# Fitting a minibinder to the exposed strand of a Cro/CI family regulator

The surface covered by the binder consisted of an exposed β-strand, the loops on either side of it, and a neighbouring hydrophobic patch rich in methionine. It belonged to a Cro/CI family transcriptional regulator from Halomonadaceae, possibly a single domain of that protein. The binder was an 82-residue miniprotein.

Target sequence: MSGHLTLKEFVAKHNQYAVAEMMGVSQGAVSQMIRANRDIRVAPDQRMECGYRFYEIRPLGKNIKAA

Starting binder: GLLSSDEYSLIIFINSLYGGEEKPDIEIILKDKNGNTLEHFEIPKELATPEVRARLRALLEDYSFSAESLEEEIERIVREAQ

In silico complex, binder last:
């Protein structure tokens, strides 16, 4: 089990309001990111005032077809 | 046809792009499917104005761009904001 927590896991350990403040977005945005199942991860990072960096992993170069 | 491609991954640092009062350098990393870094785009925080951040957010939410055009689009946004 290596790697960083998912956004959903991180919210469960904290709370949605606190996480939204760390990320610099609204609570609604955090909720929407989770419901949309966006691949957002959380890593410790001393450069950030909140101590965490939030990042999204997106596939790119996708040939999109309605499946 | 392909339903999706895992050939590349785009790593978008959300605190950098959407962050509130703490605005570090903007970092966007393009990786291949094996995890090798292909491109590392950094925009110094001095150049990461609200306009630049807003335009980058709009670009990155538009999934129609290609990996090849990403650098050109980012450079254009930064250039036009100076």
């Amino acid at each position: 089990m290596s790697g960083h927590l998912t956004l959903k896991e991180f919210v469960a350990k904290h709370n949605q309001y606190a996480v939204a403040e760390m990320m610099g977005v609204s609570q609604g945005a955090v909720s929407q990111m989770i419901r949309a199942n966006r691949d957002i991860r959380v890593a410790p990072d001393q450069r950030m005032e909140c101590g965490y960096r939030f990042y999204e992993i997106r596939p790119l170069g996708k040939n999109i077809k309605a499946a | 046809g392909l339903l999706s491609s895992d050939e590349y991954s785009l790593i978008i640092f959300i605190n950098s792009l959407y962050g509130g009062e703490e605005k570090p350098d903007i970092e966007i990393i393009l990786k291949d499917k094996n995890g090798n870094t292909l491109e590392h785009f950094e925009i110094p925080k001095e150049l990461a104005t609200p306009e630049v951040r807003a335009r980058l957010r709009a670009l990155l939410e538009d999934y129609s761009f290609s990996a090849e055009s990403l650098e050109e689009e980012i450079e254009r946004i930064v250039r036009e904001a100076q």

In the starting model, the binder's first strand paired with the target, with binder Tyr8, Leu10, Ile12 and Ile14 making backbone hydrogen bonds to target Leu60, Arg58, Glu56 and Phe54, respectively. Ile14 and Asn15 began the binder's first helix, and its second helix and the following loop lay near target Arg58 and Leu60.

Every structure, and every gain, loss or tie reported here, was computed rather than measured. Each round made replacements in the best design so far, and only a predicted improvement was carried forward.

## The paired strand and its flanking loops

Round 1 introduced p.Pro24Glu, and the predicted grip on the target neither tightened nor loosened. Binder position 24, in a loop, rested against target Met48 as either proline or glutamate, whose methylene groups can also offer a nonpolar surface. Elsewhere, binder Glu61 formed a salt bridge with target Arg58 but also approached the like charge of target Glu56.

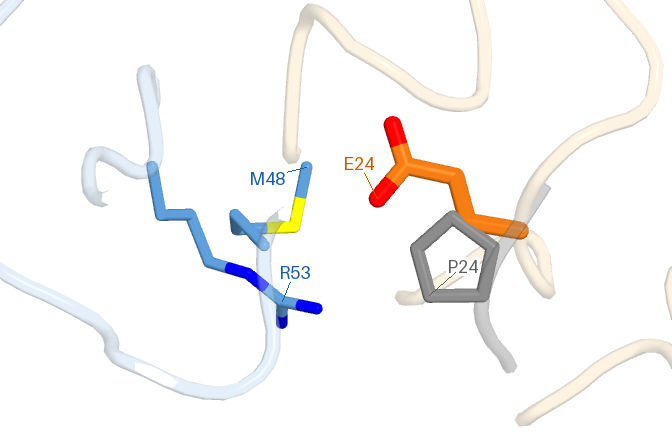
The p.Pro24Glu replacement near target Met48 and Arg53, with the old side chain in gray, the new one in orange and target residues in blue. Here and below, any dashes link polar atoms that lie close in one sampled model; the text counts only contacts that most of the models share.

Round 2 assessed p.Phe13Tyr + p.Glu61Gly, and its computed binding was on par with the starting design. On the binder's strand, tyrosine lay against target Arg53 and Tyr55 just as phenylalanine had. Glu61, in the second helix, had only grazed target Arg58, so glycine probably gave up little.

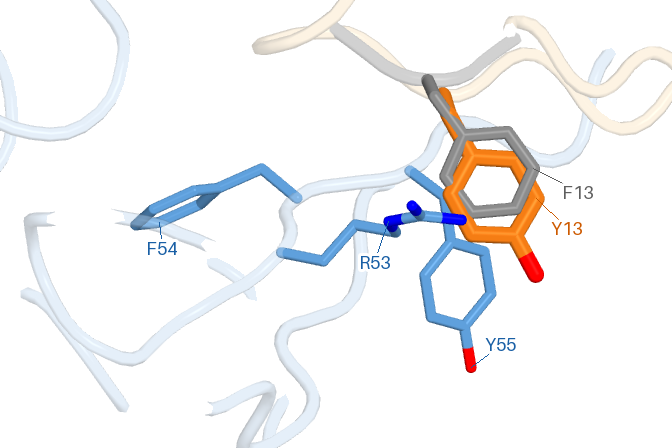
The p.Phe13Tyr replacement beside target Arg53, Phe54 and Tyr55.

In round 3, the p.Ile12Val + p.Tyr63Arg variant was predicted to bind about as well. Valine kept the backbone bond to target Glu56 but no longer reached target Arg58. In the binder's loop, Arg63 exchanged tyrosine's hydrogen bond and packing with that arginine for a nearby like charge. These side-chain contacts appeared dispensable.

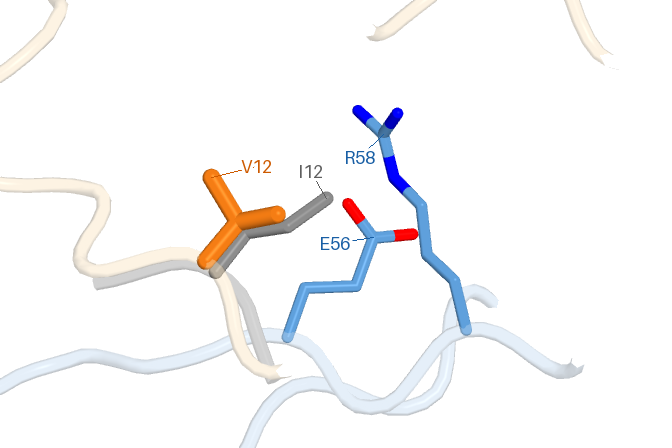
The p.Ile12Val replacement beside target Glu56 and Arg58.

With p.Ile12Asp + p.Phe13Met in round 4, the modelled grip held level. Aspartate, a poor strand former, lost the backbone bond to target Glu56 and the packing on Arg58, while methionine retained target Arg53 but not Tyr55. New hydrogen bonds may have compensated: binder Tyr63 reached target Glu56, and the backbone of binder Phe65 met that of target Gly61.

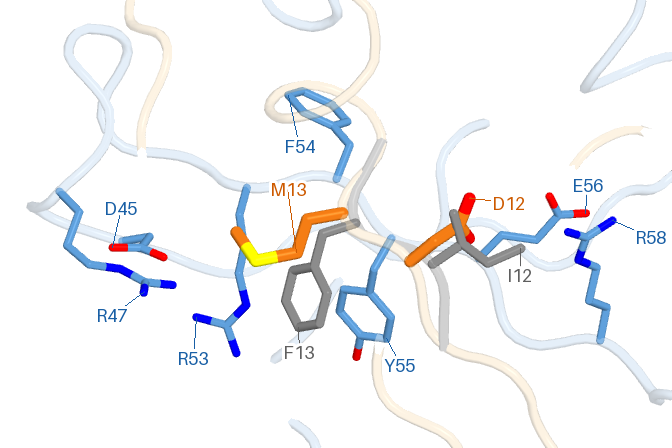
The p.Ile12Asp + p.Phe13Met replacements among target Asp45, Arg47, Arg53, Phe54, Tyr55, Glu56 and Arg58.

Round 5 examined p.Glu22Arg + p.Glu27Asp, whose predicted binding matched the starting design. Binder Glu22 had leaned on target Met48 and Glu49, bonding to the latter's backbone despite their like charges; arginine made no lasting contact. On the binder's second strand, the shorter Asp27 lost the salt bridges to target Arg47 and Arg53. Such exposed ion pairs compete with water and may have contributed little.

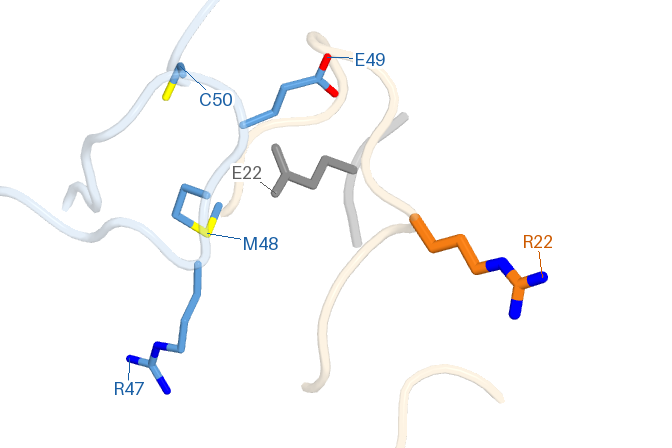
The p.Glu22Arg replacement near target Arg47, Met48, Glu49 and Cys50.

The p.Leu10Phe + p.Ile11Leu variant of round 6 was predicted to bind worse. Binder Leu10 had paired with the backbone of target Arg58, and Ile11 had packed against target Tyr55 and Ile57. The variant could not be placed reliably on the target. A bulkier ring or the loss of a strand-favoring β-branched residue might have disturbed the pairing, but the two were not separated.

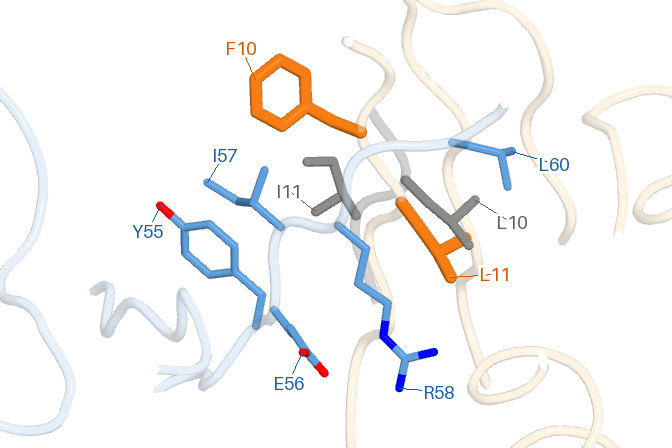
The p.Leu10Phe + p.Ile11Leu variant laid onto the earlier design's pose, beside target Tyr55, Glu56, Ile57, Arg58 and Leu60.

Round 7 brought p.Ile12Thr + p.Ala67Met, and the computed grip was no tighter or looser. Threonine, β-branched like isoleucine, preserved the backbone bond to target Glu56 while giving up the packing on Arg58. In the binder's third helix, methionine lost alanine's faint contact with target Leu60. Position 12 again seemed undemanding about its side chain.

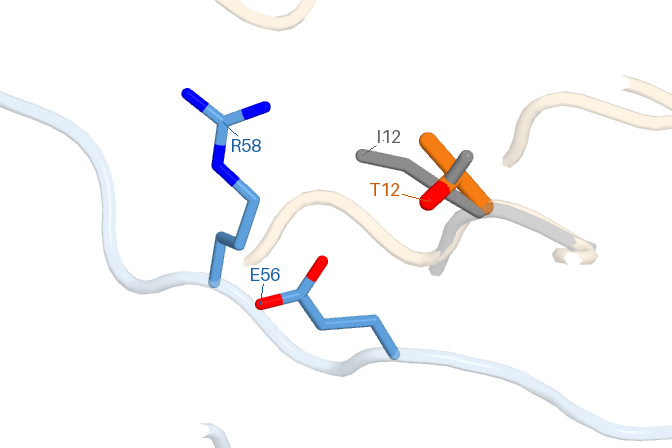
The p.Ile12Thr replacement beside target Glu56 and Arg58.

For p.Ser4Thr + p.Ser9His in round 8, predicted binding was comparable to the starting design. Binder Ser4 had only brushed target Lys62 and Asn63, and threonine made no steady contact. On the strand, His9 settled against target Ile57 and Pro59, but binder Ile11 lost its hold on Ile57, so one contact may simply have displaced another.

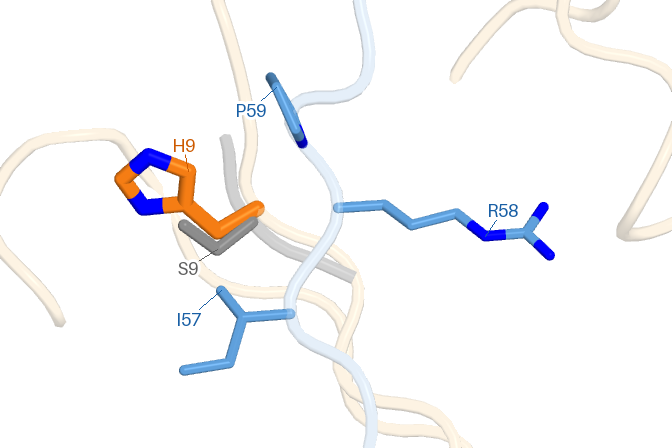
The p.Ser9His replacement beside target Ile57, Arg58 and Pro59.

In round 9, the p.Leu10Asp + p.Gly20Ser variant bound worse in the prediction and had no dependable binding pose. Binder Gly20, in a loop, had made no steady contact, whereas Leu10 sat within the paired strand opposite target Arg58. Having changed in round 6 too, Leu10 was the likelier cause, although losing a flexible glycine could also have mattered.

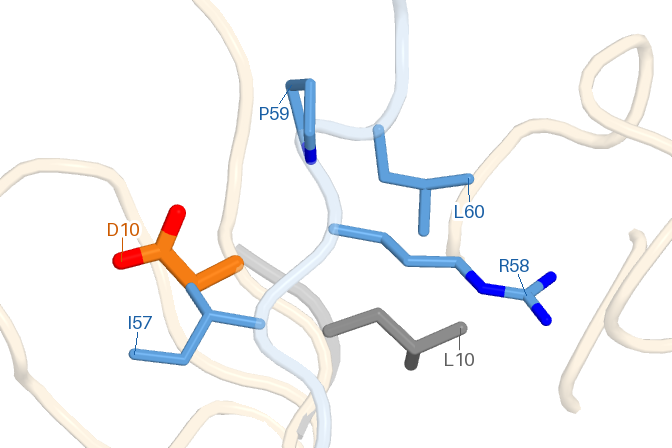
The p.Leu10Asp replacement, with the variant laid onto the earlier design's pose, beside target Ile57, Arg58, Pro59 and Leu60.

Under p.Phe13Leu + p.Glu27Met in round 10, the expected grip stayed much the same. Leucine kept target Arg53 and traded Tyr55 for Met48, suggesting that binder position 13 did not require an aromatic ring. Methionine removed the charge at position 27 and its salt bridges to target Arg47 and Arg53, echoing round 5.

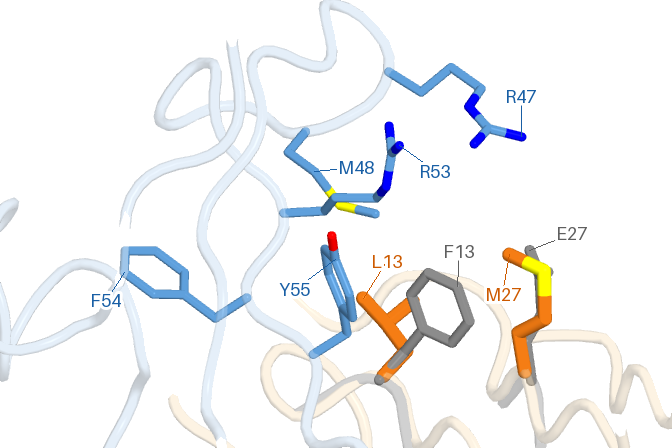
The p.Phe13Leu + p.Glu27Met replacements among target Arg47, Met48, Arg53, Phe54 and Tyr55.

## The methionine patch and the strand beside it

Round 11 assessed p.Gly20Lys alone, and its computed binding equalled that of the starting design. Where glycine had made no steady contact, lysine just reached target Gly24, and binder Asn15 gained packing on target Met23. The loop appeared to have room for a long side chain.

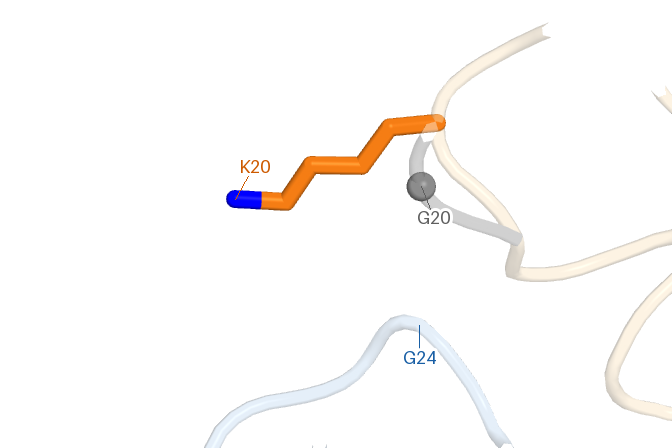
The p.Gly20Lys replacement near target Gly24.

The p.Asn15Trp + p.Glu22Met variant of round 12 was predicted to bind less well, and its position on the target was uncertain. Binder Asn15 had nestled among target Met48, Arg53 and Phe54 and hydrogen-bonded to the backbone of Tyr52 and Phe54. A rigid indole could hardly reproduce that small amide's geometry. Since Glu22's contacts had been expendable in round 5, tryptophan was the more plausible cause.

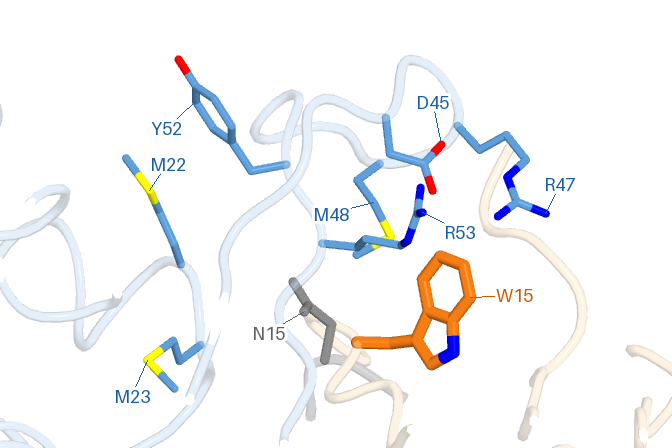
The p.Asn15Trp replacement among target Met22, Met23, Asp45, Arg47, Met48, Tyr52 and Arg53.

With p.Leu10Lys + p.Tyr63His in round 13, the predicted grip loosened, and no trustworthy pose emerged. Both original binder residues had contacted target Arg58, Leu10 by its backbone and Tyr63 by hydrogen bonding and packing. Arginine had been tolerated at 63, so suspicion again fell on position 10. Aromatic, acidic and basic replacements there had all accompanied predicted losses, suggesting a need for leucine's size and nonpolar shape.

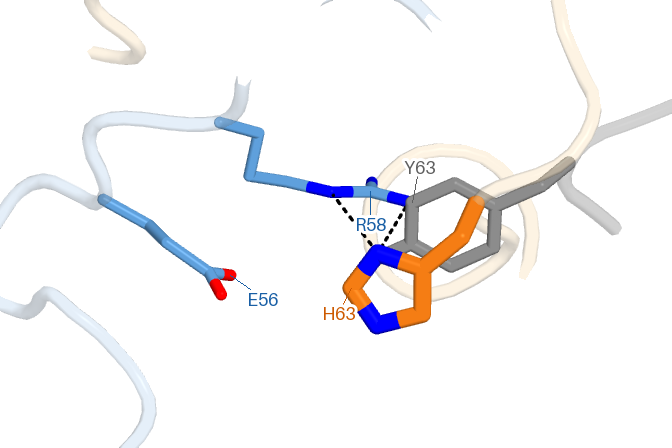
The p.Tyr63His replacement near target Glu56 and Arg58.

Round 14 examined p.Ile11Val + p.Tyr63Lys, and modelled binding was level with the starting design. Valine retained β-branching and the contact with target Tyr55, though it fell short of Ile57. Lysine left target Arg58 and merely skimmed Asn63 and Ile64. The tie strengthened the inference that Leu10 had been the sensitive residue in rounds 6 and 13.

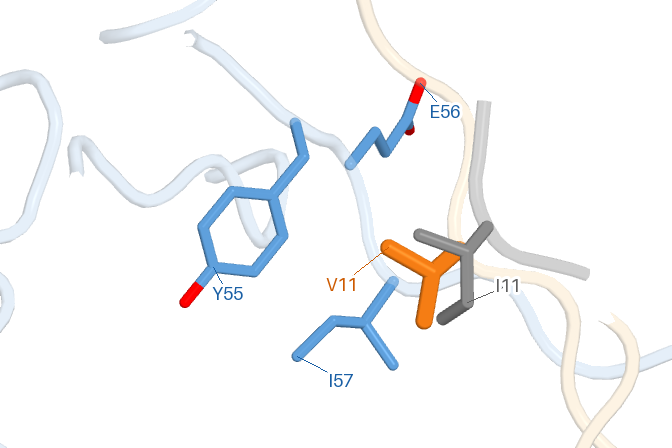
The p.Ile11Val replacement beside target Tyr55, Glu56 and Ile57.

In round 15, the p.Asn15Gln variant was predicted to bind better and became the best design so far. Glutamine kept the hydrogen bonds to the backbone of target Tyr52 and Phe54 and the surrounding packing, then added a bond to the backbone of Met22 and packing on Met23. One extra methylene apparently let the amide bridge the target's strand and helix.

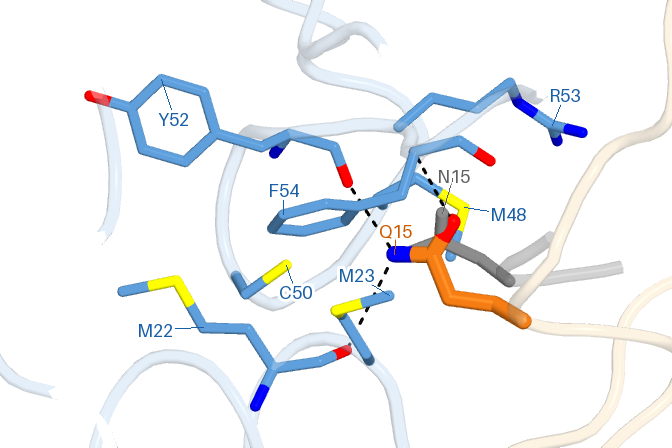
The p.Asn15Gln replacement among target Met22, Met23, Met48, Cys50, Tyr52, Arg53 and Phe54.

Round 16 added p.Gly20Lys + p.Pro24Glu to the Gln15 design; the computed grip tightened, and both were carried forward. Binder position 20 went from grazing target Gly24 to packing on it and sharing a backbone hydrogen bond with it, while Glu24 kept proline's contact with target Met48. Each replacement had been neutral alone in the starting design, so the gain may have depended on their combination, on Gln15, or on both.

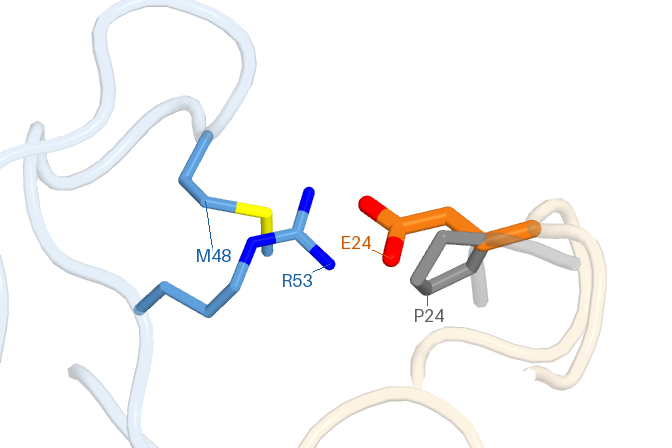
The p.Pro24Glu replacement near target Met48 and Arg53.

Round 17 assessed p.Gln15Glu, whose predicted binding was weaker than that of the best design so far. Glutamate filled a similar space and also packed on target Arg53, but lost the hydrogen bonds to the backbone of Met22 and Tyr52, keeping only that to Phe54. A carboxylate cannot donate to backbone carbonyls as an amide can, and partly burying its charge probably added a cost. Gln15 stayed.

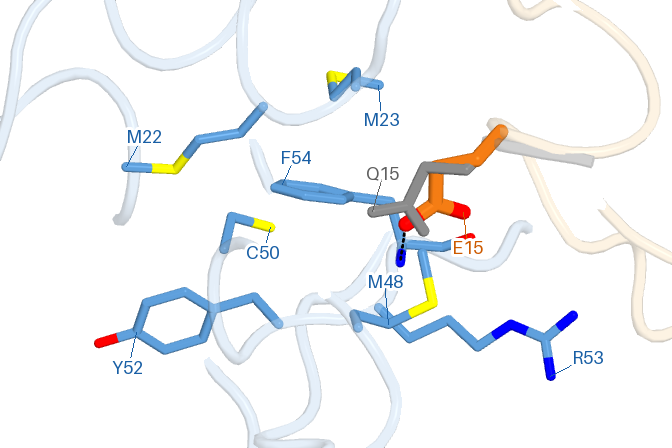
The p.Gln15Glu replacement among target Met22, Met23, Met48, Cys50, Tyr52, Arg53 and Phe54.

## The binder helices near target Arg58 and Leu60

The p.Glu61Asp + p.Ala67Val variant of round 18 was predicted to bind better and became the best design so far. Aspartate formed a salt bridge with target Arg58, which glutamate had only brushed, and valine came into light contact with target Leu60. Binder Ile12 also gained packing on target Glu56. The shorter acid may have held the arginine more steadily, but neither replacement was tested alone.

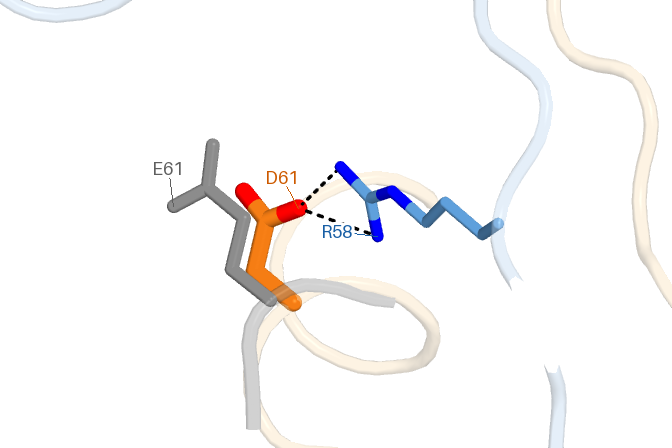
The p.Glu61Asp replacement beside target Arg58.

With p.Leu56Ile in round 19, the modelled grip loosened, so leucine was retained. Neither residue, in the binder's second helix, made steady contact with the target, and the only contact lost was binder Ile12's packing on target Glu56. The contacts explained little; β-branching may have disturbed the helix or the binder's core.

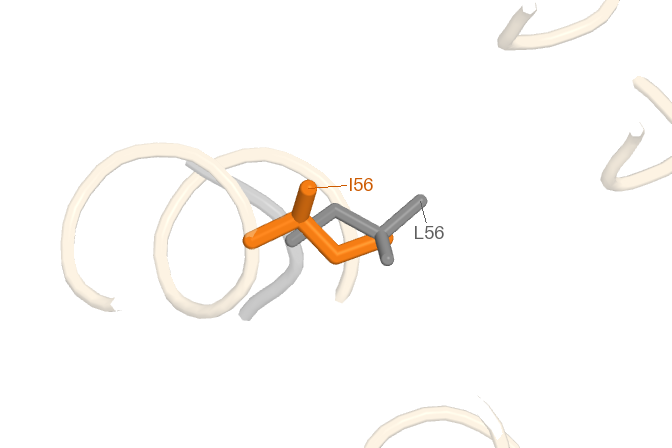
The p.Leu56Ile replacement, with no target residue close enough to be drawn.

## The whole interface

The best design overall came from round 18 and carried p.Asn15Gln + p.Gly20Lys + p.Pro24Glu + p.Glu61Asp + p.Ala67Val. It was predicted to bind far better than the starting design, with a confidently modelled interface.

Final binder: GLLSSDEYSLIIFIQSLYGKEEKEDIEIILKDKNGNTLEHFEIPKELATPEVRARLRALLDDYSFSVESLEEEIERIVREAQ

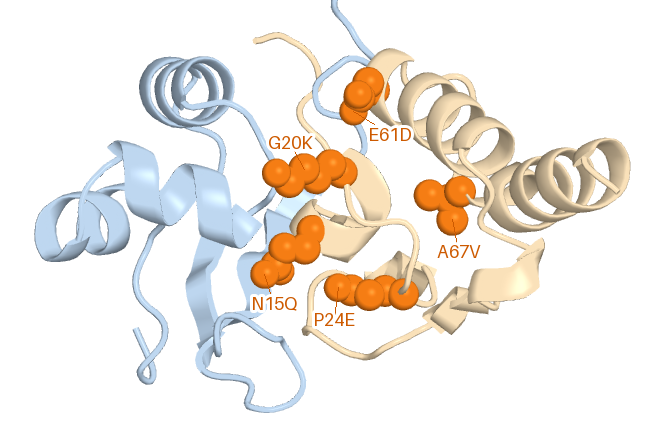
The final complex, with the target in pale blue, the binder in pale orange and the side chains that differ from the start as orange spheres.

The predictions favored a binder that paired its backbone with the target from Phe54 to Leu60 and presented nonpolar side chains along that edge. Binder Tyr8, Leu10, Tyr63 and Phe65 gathered around target Leu60, and Ile14 lay against target Met23, Ile40 and Phe54, although Tyr8, Ile14 and Phe65 were never varied. Position 11 accepted isoleucine or valine, position 13 accepted several sizeable hydrophobic residues, and positions 12 and 63 were permissive.

The clearest preference was for glutamine at binder position 15, a neutral amide long enough to reach the backbone of target Met22, Tyr52 and Phe54. At the flanks, the predictions favored Lys20 against target Gly24 together with Glu24 against Met48, and Asp61 at target Arg58 together with Val67 near Leu60. The salt bridges of binder Glu27 seemed optional. The changes to avoid were an acid at position 15, isoleucine in place of binder Leu56 and, on less direct evidence, a bulky ring at 15 or an aromatic or charged residue in place of Leu10.